Engineer: The target is a DUF2384 domain-containing protein from an unclassified Arthrobacter, possibly just one domain of it.

Target sequence: MTGRSANALLEKCGLFYDTDGLMSWLGLPYREIQERREARAILGCPTAEGDFIYPVWQFQDNGELLPGLSSILTVLSSGIDDSWTWALWLQTAVPGELNGRTVTEWLRDGGDVGPVLQLAANDAAGWAT

Starting minibinder: KISPEELVEIIEKAAESDDVEDFIEKVIKSSDGNDDVIFFLGALIYLLSELKEAIEEGDDEEASEIIKIIKVILHLLERNLEQ

The predicted pose of the binder on its target:
Amino acid sequence: MTGRSANALLEKCGLFYDTDGLMSWLGLPYREIQERREARAILGCPTAEGDFIYPVWQFQDNGELLPGLSSILTVLSSGIDDSWTWALWLQTAVPGELNGRTVTEWLRDGGDVGPVLQLAANDAAGWAT
Amino acid sequence: KISPEELVEIIEKAAESDDVEDFIEKVIKSSDGNDDVIFFLGALIYLLSELKEAIEEGDDEEASEIIKIIKVILHLLERNLEQ
Repeated sequence: MTGRSANALLEKCGLFYDTDGLMSWLGLPYREIQERREARAILGCPTAEGDFIYPVWQFQDNGELLPGLSSILTVLSSGIDDSWTWALWLQTAVPGELNGRTVTEWLRDGGDVGPVLQLAANDAAGWAT
Repeated sequence: KISPEELVEIIEKAAESDDVEDFIEKVIKSSDGNDDVIFFLGALIYLLSELKEAIEEGDDEEASEIIKIIKVILHLLERNLEQ
């Protein structure tokens, strides 16, 4: 990915914590962050250096994850095993089902997780074929 | 607003270019400031360049993974064009 293309991707995906920043913010040790990422309990995206960065928008102001995030990531993983793609999916506007909002905006505003899980299942099924 | 047919044509042109970054800038300028369309086009152009390299190197596993990602990005772009 070129420097200009990487910048555009980062701008679409928003701000990130690096691992040390996330550890400090959540008050969690490195091992706990790693375990949560591996279990798809948080979304971590690999960098070229082999480290992970974590989108800020997956967390509510109090440090709790957006409702249903782990379930959504698990469903998306059935269609494609790529965390950058999951981040993009969560941040892409959904004109019909979410009335033009991103999944992230919908969940942050208290939207029902059920329709999001159905959308994720439908999309993932299409990607697998 | 870009039609799916115009998008395919743009991607095909970019796949022939050695300077993908410059082409992305030109697409950004021509999209009249629609950031979502620009982002998806840039991602597709980059991934098509990566796919070309994987094919030339004979790395079938990498090529297959890139194709899957391109498929997802096309799906998301189509969703945003159908409004």

Analyst: Every structure and outcome here is computed, so the verdicts reflect predictions and not measured affinities.

Engineer: What does Ala43Leu do, in the binder's third helix?

Analyst: Predicted affinity increases. Alanine makes no lasting contact, whereas leucine just reaches the target's Ser5, Leu9 and Leu88, and the binder's Tyr46 gains a hydrogen bond to target Thr2. The longer hydrophobic side chain probably fills spare room beside the target's leucines. This mutant becomes the incumbent, the design that further swaps build on and are compared with.

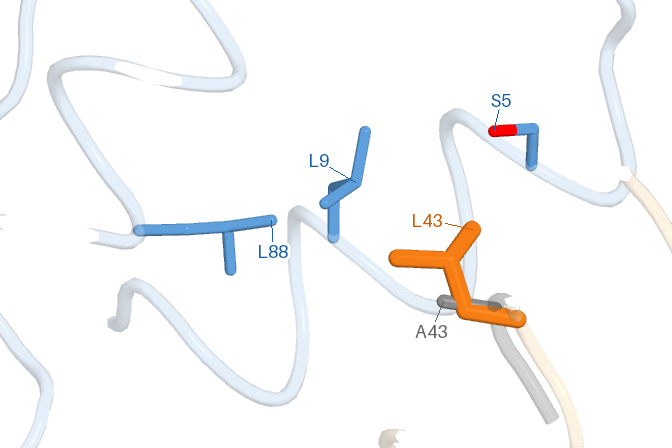
Ala43Leu beside Ser5, Leu9 and Leu88, with the old side chain gray, the new one orange and target residues blue. The close-ups each come from a single predicted structure, whose polar contacts are dashed; the description keeps to bonds found in a majority of the models.

Engineer: And Asp36Ala+Lys71Met, in helices 3 and 4?

Analyst: That mutant ranks far worse. In the incumbent, Asp36 forms a salt bridge with target Lys12, and Lys71 hydrogen-bonds to the backbone of target Trp127. Neither replacement can make such bonds, and the binder can no longer be placed reliably. The pair doesn't show which swap matters more.

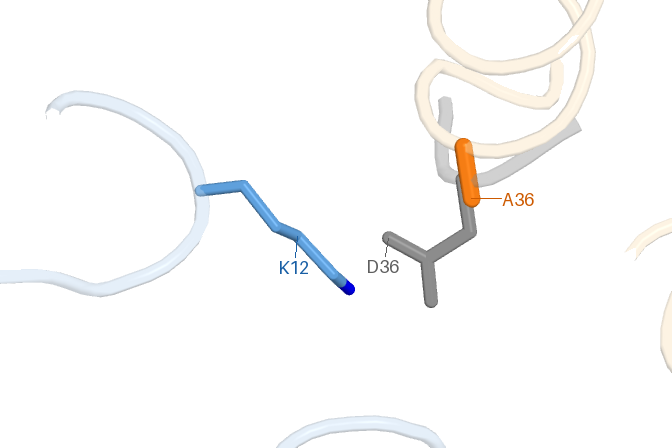
Asp36Ala near target Lys12, with the mutant laid onto the earlier pose.

Engineer: What about Tyr46Leu+Val72Lys, on the same two helices?

Analyst: Predicted affinity decreases sharply, with no dependable binding arrangement. Tyr46 normally bonds to target Thr2 and lies against Arg4 and Ser5, while Val72 nestles among the target's Ile80, Thr85 and Trp127. Leucine lacks the hydroxyl, and lysine would bring a charge into a largely nonpolar pocket. Either could be responsible.

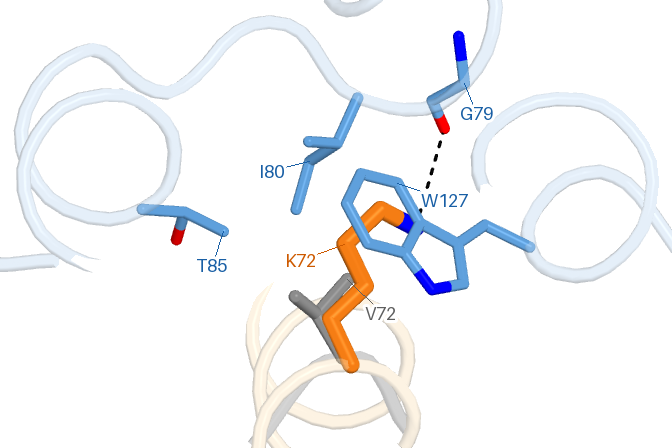
Val72Lys among target Gly79, Ile80, Thr85 and Trp127.

Engineer: How does Ile69Leu+Arg79Ala fare, both in helix 4?

Analyst: The predicted effect is strongly negative. The incumbent's Ile69 rests against target Ile80 and Asp82, and its Arg79 lies along target Val94 and Pro95 while pairing with Asp123. The mutant's placement is uncertain. Losing arginine's reach and charge looks more drastic than rebranching isoleucine, but that is an inference.

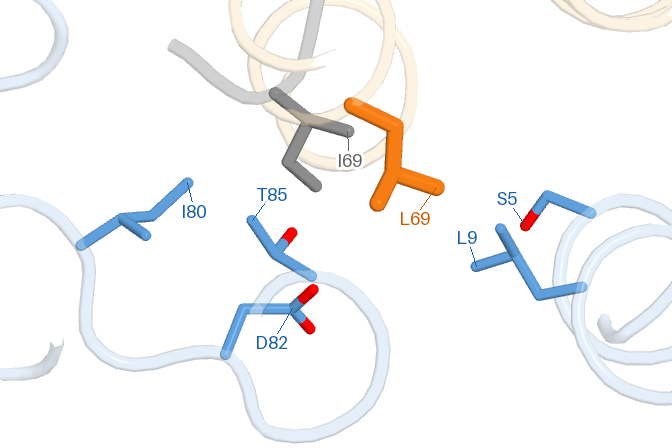
Ile69Leu with target Ser5, Leu9, Ile80, Asp82 and Thr85.

Engineer: Suppose each helix gets a tyrosine, with Phe39Tyr+Ile69Tyr?

Analyst: It ranks worse. Phe39 covers the target's Ala8, Leu9, Lys12 and Leu88, whereas Tyr39 keeps Lys12 and turns to hydrogen-bond with Glu11. Tyr69 retains its target neighbours and adds a bond to Asp82. Elsewhere, the Thr2 bond goes, and binder Leu76 leaves target Trp89. The new polar contacts apparently fail to repay the lost hydrophobic packing.

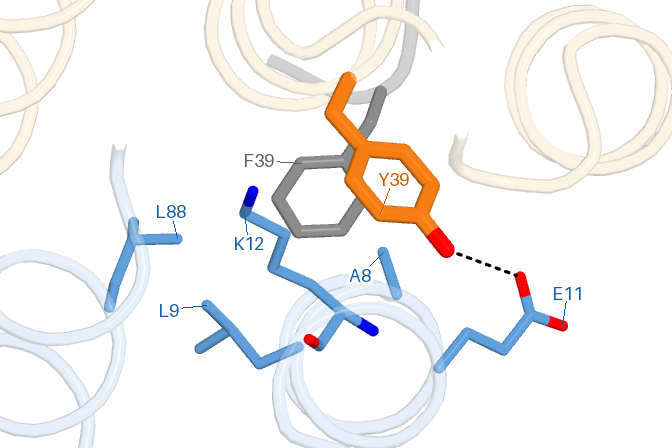
Phe39Tyr beside target Ala8, Leu9, Glu11, Lys12 and Leu88.

Engineer: What happens with Asp36Gln+Lys71Arg?

Analyst: Predicted affinity decreases. Neutral Gln36 gives up the salt bridge to target Lys12 and only grazes Gln91 and Thr92. Arg71 keeps its charge but trades the backbone bond at target Trp127 for a faint contact with Thr129. The binder also settles differently, loosening Phe39 and Tyr46 from the target, so even chemically similar replacements can disturb the fit.

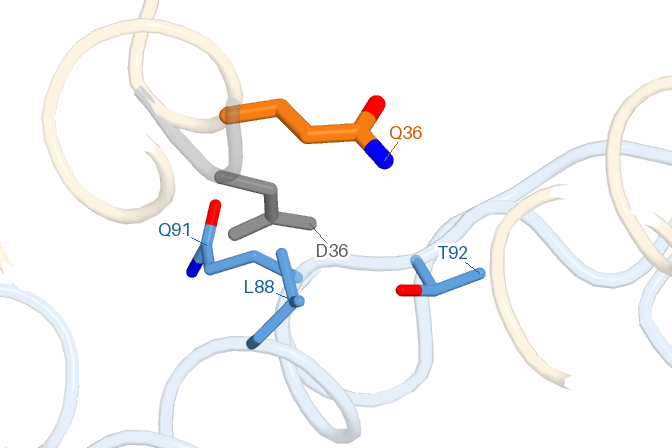
Asp36Gln near target Leu88, Gln91 and Thr92, with the old binder laid onto the new pose.

Engineer: Next is Glu50Gln+His75Ala, in helices 3 and 4.

Analyst: The predicted effect is negative. Position 50 only skims the start of the target chain with either residue. His75, however, sits against target Asp123 and hydrogen-bonds to Trp127, while alanine hardly reaches that tryptophan. Tyr46 also loses its bond to target Thr2. The missing histidine seems the likelier cause, though it isn't tested alone.

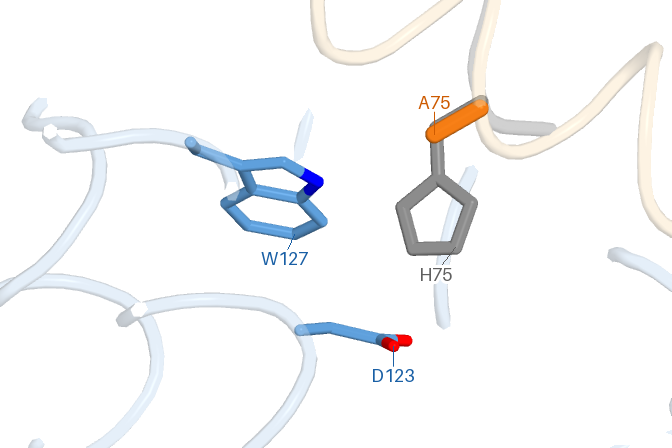
His75Ala beside target Asp123 and Trp127.

Engineer: And Asp36Ala+Phe40Met, a helical turn apart?

Analyst: This ranks much worse, and no trustworthy pose emerges. The swaps remove the charge facing target Lys12 and replace the ring against target Thr92 with a flexible chain. Both mutants containing Ala36 fare badly, which casts suspicion on it, but each carries another swap.

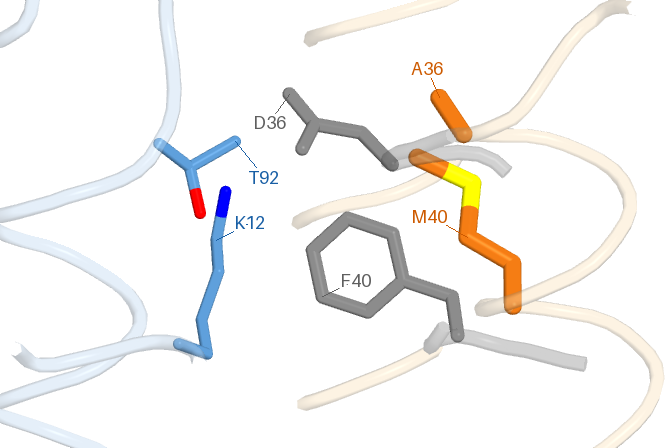
Phe40Met and Asp36Ala near target Lys12 and Thr92, with the mutant laid onto the earlier pose.

Engineer: What comes of Leu43Phe+His75Tyr?

Analyst: A large decrease in predicted affinity. Leu43 lightly meets target Ser5, Leu9 and Leu88, and His75 fits against target Asp123 and Trp127. Both replacements are bulkier, so crowding at either site is plausible, but the modelled complex is too uncertain to show it.

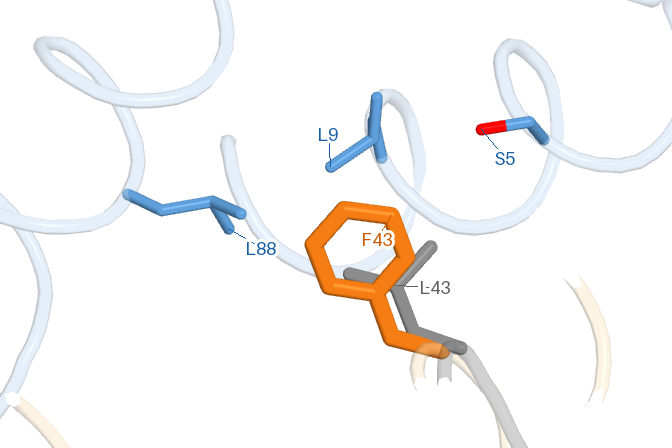
Leu43Phe near target Ser5, Leu9 and Leu88, with the mutant laid onto the earlier pose.

Engineer: How about Asp36Tyr+Phe40Ser?

Analyst: It ranks about the same, so the incumbent stays. Tyr36 abandons target Lys12 to lie against Leu88, Gln91 and Thr92, hydrogen-bonding to the last. Ser40 leaves target Thr92 and just brushes Leu88. The binder repositions, gaining contacts through Glu21 and Ile24 while losing some through Tyr46. The new ring may substitute for the old one, and the salt bridge appears replaceable.

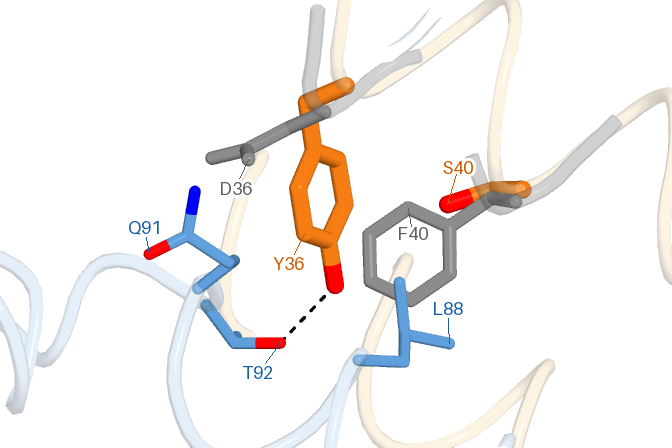
Asp36Tyr and Phe40Ser by target Leu88, Gln91 and Thr92, with the old binder laid onto the new pose.

Engineer: What of Ser31Val+Gly42Glu, in a loop and helix 3?

Analyst: The predicted effect is positive, and both swaps join the incumbent. The contacts explain little. Position 31 stays clear of the target, Glu42 merely grazes target Ser5 where glycine touched nothing, and Tyr46 loses its bond to target Thr2. Replacing a flexible glycine may steady the helix.

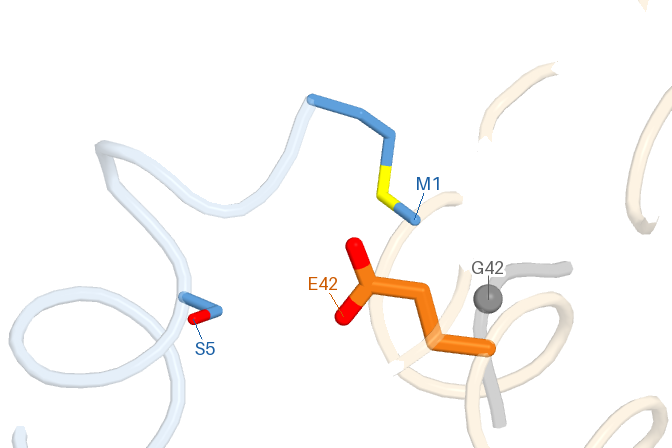
Gly42Glu near target Met1 and Ser5.

Engineer: Then Lys29Glu+Phe40His, in helices 2 and 3?

Analyst: Predicted affinity decreases greatly. Position 29 has no lasting target contact with either charge. His40 keeps phenylalanine's contact with target Thr92, hydrogen-bonds to it and reaches Leu88. Binder Asn80 gains a bond to target Ala93's backbone, while Lys71 slips off target Trp127. These changes don't account for so large a drop.

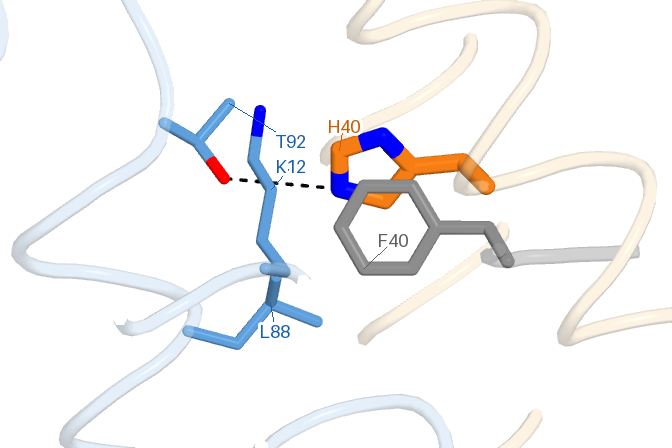
Phe40His with target Lys12, Leu88 and Thr92.

Engineer: What does Pro4Leu+Lys71Met give?

Analyst: Predicted affinity is essentially unchanged, and neither swap is kept. Position 4, in helix 1, is off the interface. Met71 gives up lysine's contact with target Trp127 and its current bond to the Thr129 backbone. Those contacts seem dispensable here, which adds to the suspicion of Ala36 in the earlier pairing.

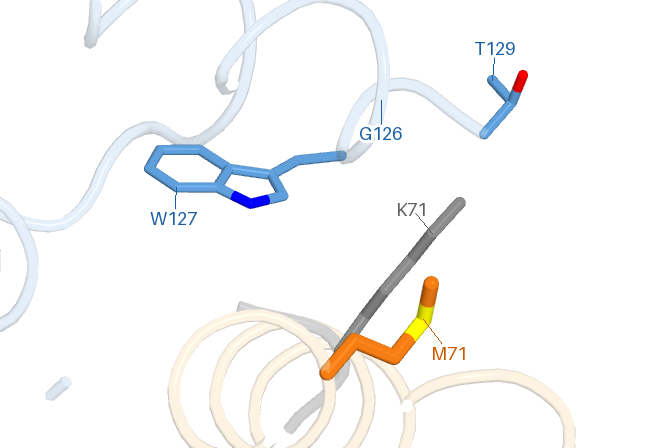
Lys71Met beside target Gly126, Trp127 and Thr129.

Engineer: And Phe40His by itself?

Analyst: It ranks worse. Histidine again touches target Leu88 and bonds to Thr92, but binder Leu76 loses Thr92 and Lys71 loses target Trp127. In this background, the polar ring may cost more in surrounding packing than its bond returns. The drop is smaller than with Lys29Glu, suggesting that the charge reversal carries its own penalty.

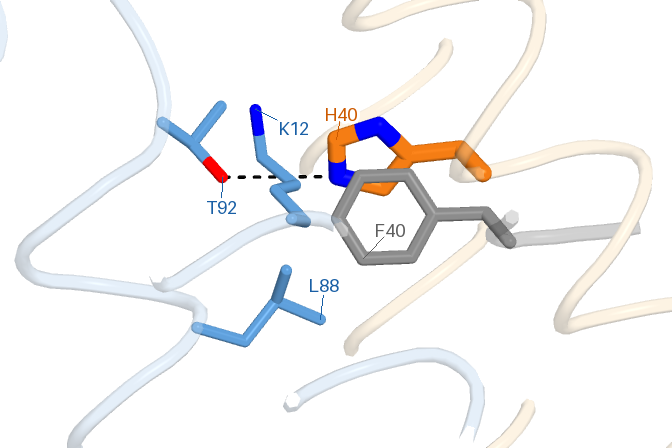
Phe40His alone, near target Lys12, Leu88 and Thr92.

Engineer: Where does Ser49Tyr+Asn80Val land, in helices 3 and 4?

Analyst: It ranks better and takes over as the incumbent. Neither serine nor tyrosine at 49 engages the target. Asn80 skims target Thr92 and Ala93, and valine skims only Thr92. The gains come elsewhere, as the binder's Glu50, Ile69 and Arg79 meet target Thr2, Thr85 and Thr92, respectively. The helices may seat more closely, though neither swap can be singled out.

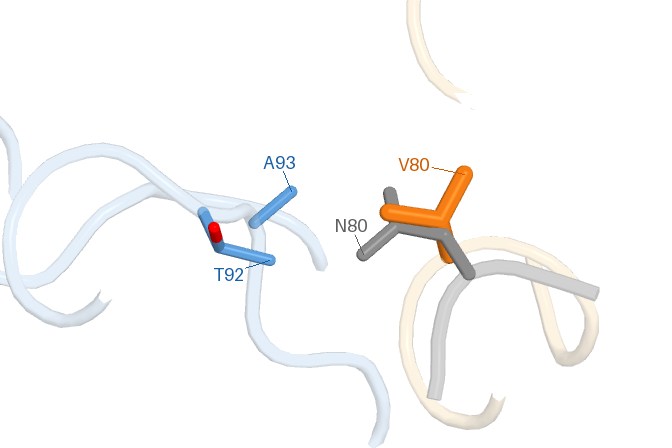
Asn80Val next to target Thr92 and Ala93.

Engineer: What about Tyr46Glu+Val72Phe?

Analyst: The predicted effect is negative. Tyr46 now lies against target Arg4 and hydrogen-bonds to it, and glutamate substitutes a salt bridge. Phe72 keeps valine's pocket and extends to target Leu88 and Trp89. However, binder Glu21 loses its own bridge to Arg4, and Ile69 leaves target Asp82 and Thr85. Despite new hydrogen bonds from the binder's Glu50 and His75, these swaps may mostly displace existing contacts.

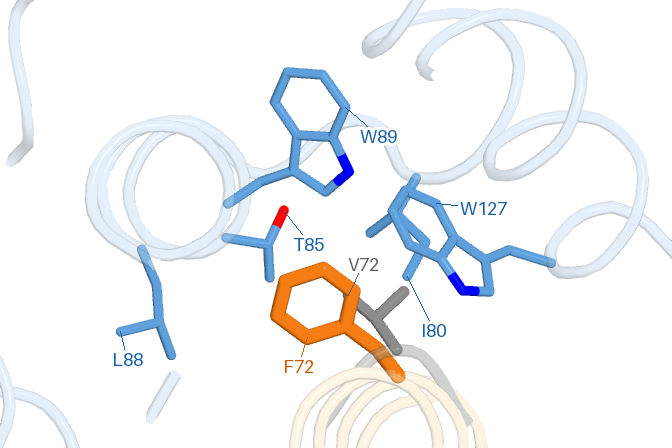
Val72Phe among target Ile80, Thr85, Leu88, Trp89 and Trp127.

Engineer: How does Phe40His+Tyr49Phe compare?

Analyst: Predicted affinity increases, and both swaps are carried forward. Phe40 only brushes target Leu88 and Thr92 by this stage, whereas histidine sits firmly against both and bonds to Thr92. Position 49 remains off the interface. Binder Leu43 closes onto target Leu9 and Leu88, and Val20 meets target Arg4, although the Asp36 salt bridge and some packing by Glu50 and Ile69 disappear. Since histidine hurt earlier, its value may depend on positions 49 and 80, or Phe49 may supply the gain.

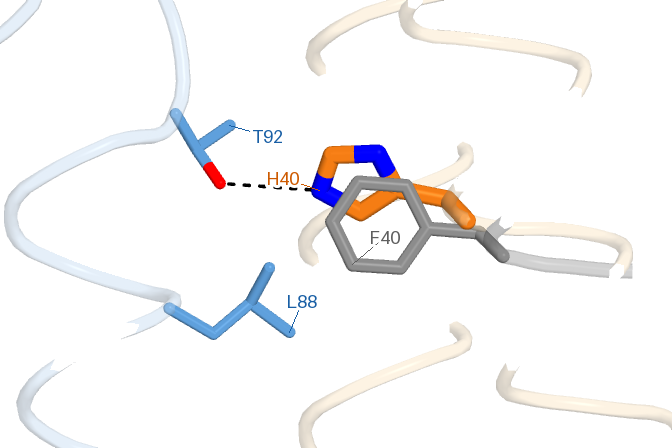
Phe40His against target Leu88 and Thr92.

Engineer: And Ile38Gly+Phe49Tyr, both in helix 3?

Analyst: That ranks worse. Neither position holds the target before or after, and binder Lys71 even gains a bond to target Gly126's backbone, so the contacts offer no explanation. Glycine could weaken the helix, or the restored hydroxyl could be unfavorable within the binder.

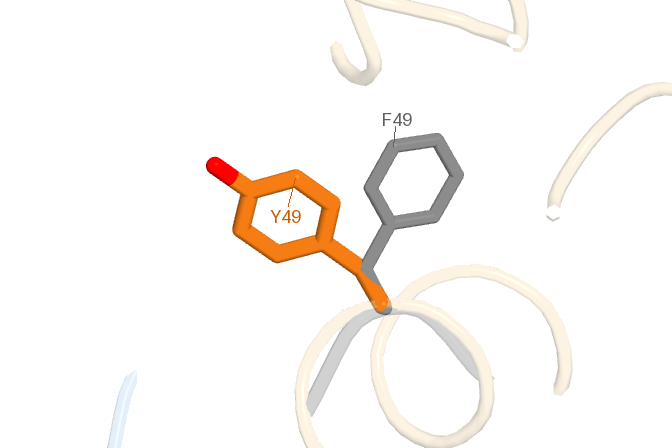
Phe49Tyr, with no target residue close enough to be drawn.

Engineer: Which design comes out best overall?

Analyst: The incumbent carrying Ser31Val+Phe40His+Gly42Glu+Ala43Leu+Ser49Phe+Asn80Val. It ranks far better than the start, and its interface is predicted with confidence.

Final sequence: KISPEELVEIIEKAAESDDVEDFIEKVIKSVDGNDDVIFHLELLIYLLFELKEAIEEGDDEEASEIIKIIKVILHLLERVLEQ

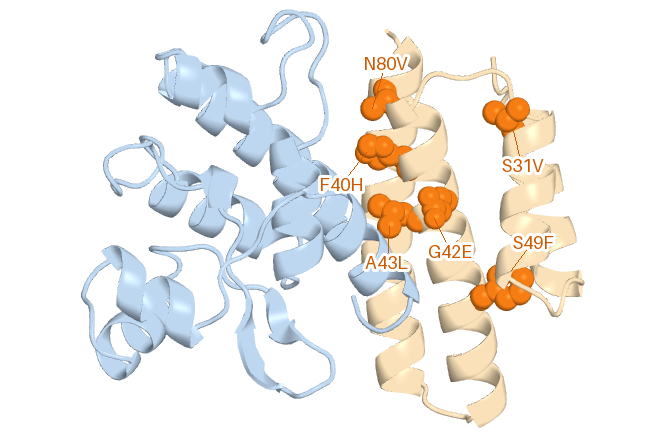
The final complex, with the target pale blue, the binder pale orange and side chains that differ from the start as orange spheres.

Engineer: So what does this target want from a binder?

Analyst: The predictions favor a hydrophobic centre carried by helices 3 and 4. The binder's Phe39 and Leu43 cover target Leu9 and Leu88, compact Val72 fits among target Ile80, Thr85 and Trp127, and Leu76 meets target Leu88, Trp89 and Thr92. Leu43 has the cleanest support, since it improves the ranking by itself.

Around that centre, they favor side chains that combine packing with polar character. Binder Tyr46 lies over target Arg4 and Ser5, with Glu50 hydrogen-bonding alongside. His75 bonds to target Trp127, and Arg79 pairs with target Asp123 while resting on Pro95. His40 suits target Thr92, but only in the later background. The binder's Lys71 contacts and Asp36 salt bridge look negotiable.

The predictions argue against alanine at binder positions 36, 75 or 79, charge or bulk at 72, tyrosine at 39, bigger rings at 43 and 75, and glycine within helix 3. All those warnings come from paired swaps, so they are tentative. An added hydrogen bond or salt bridge is not enough to raise predicted affinity, and it is least promising when neighbouring packing is lost.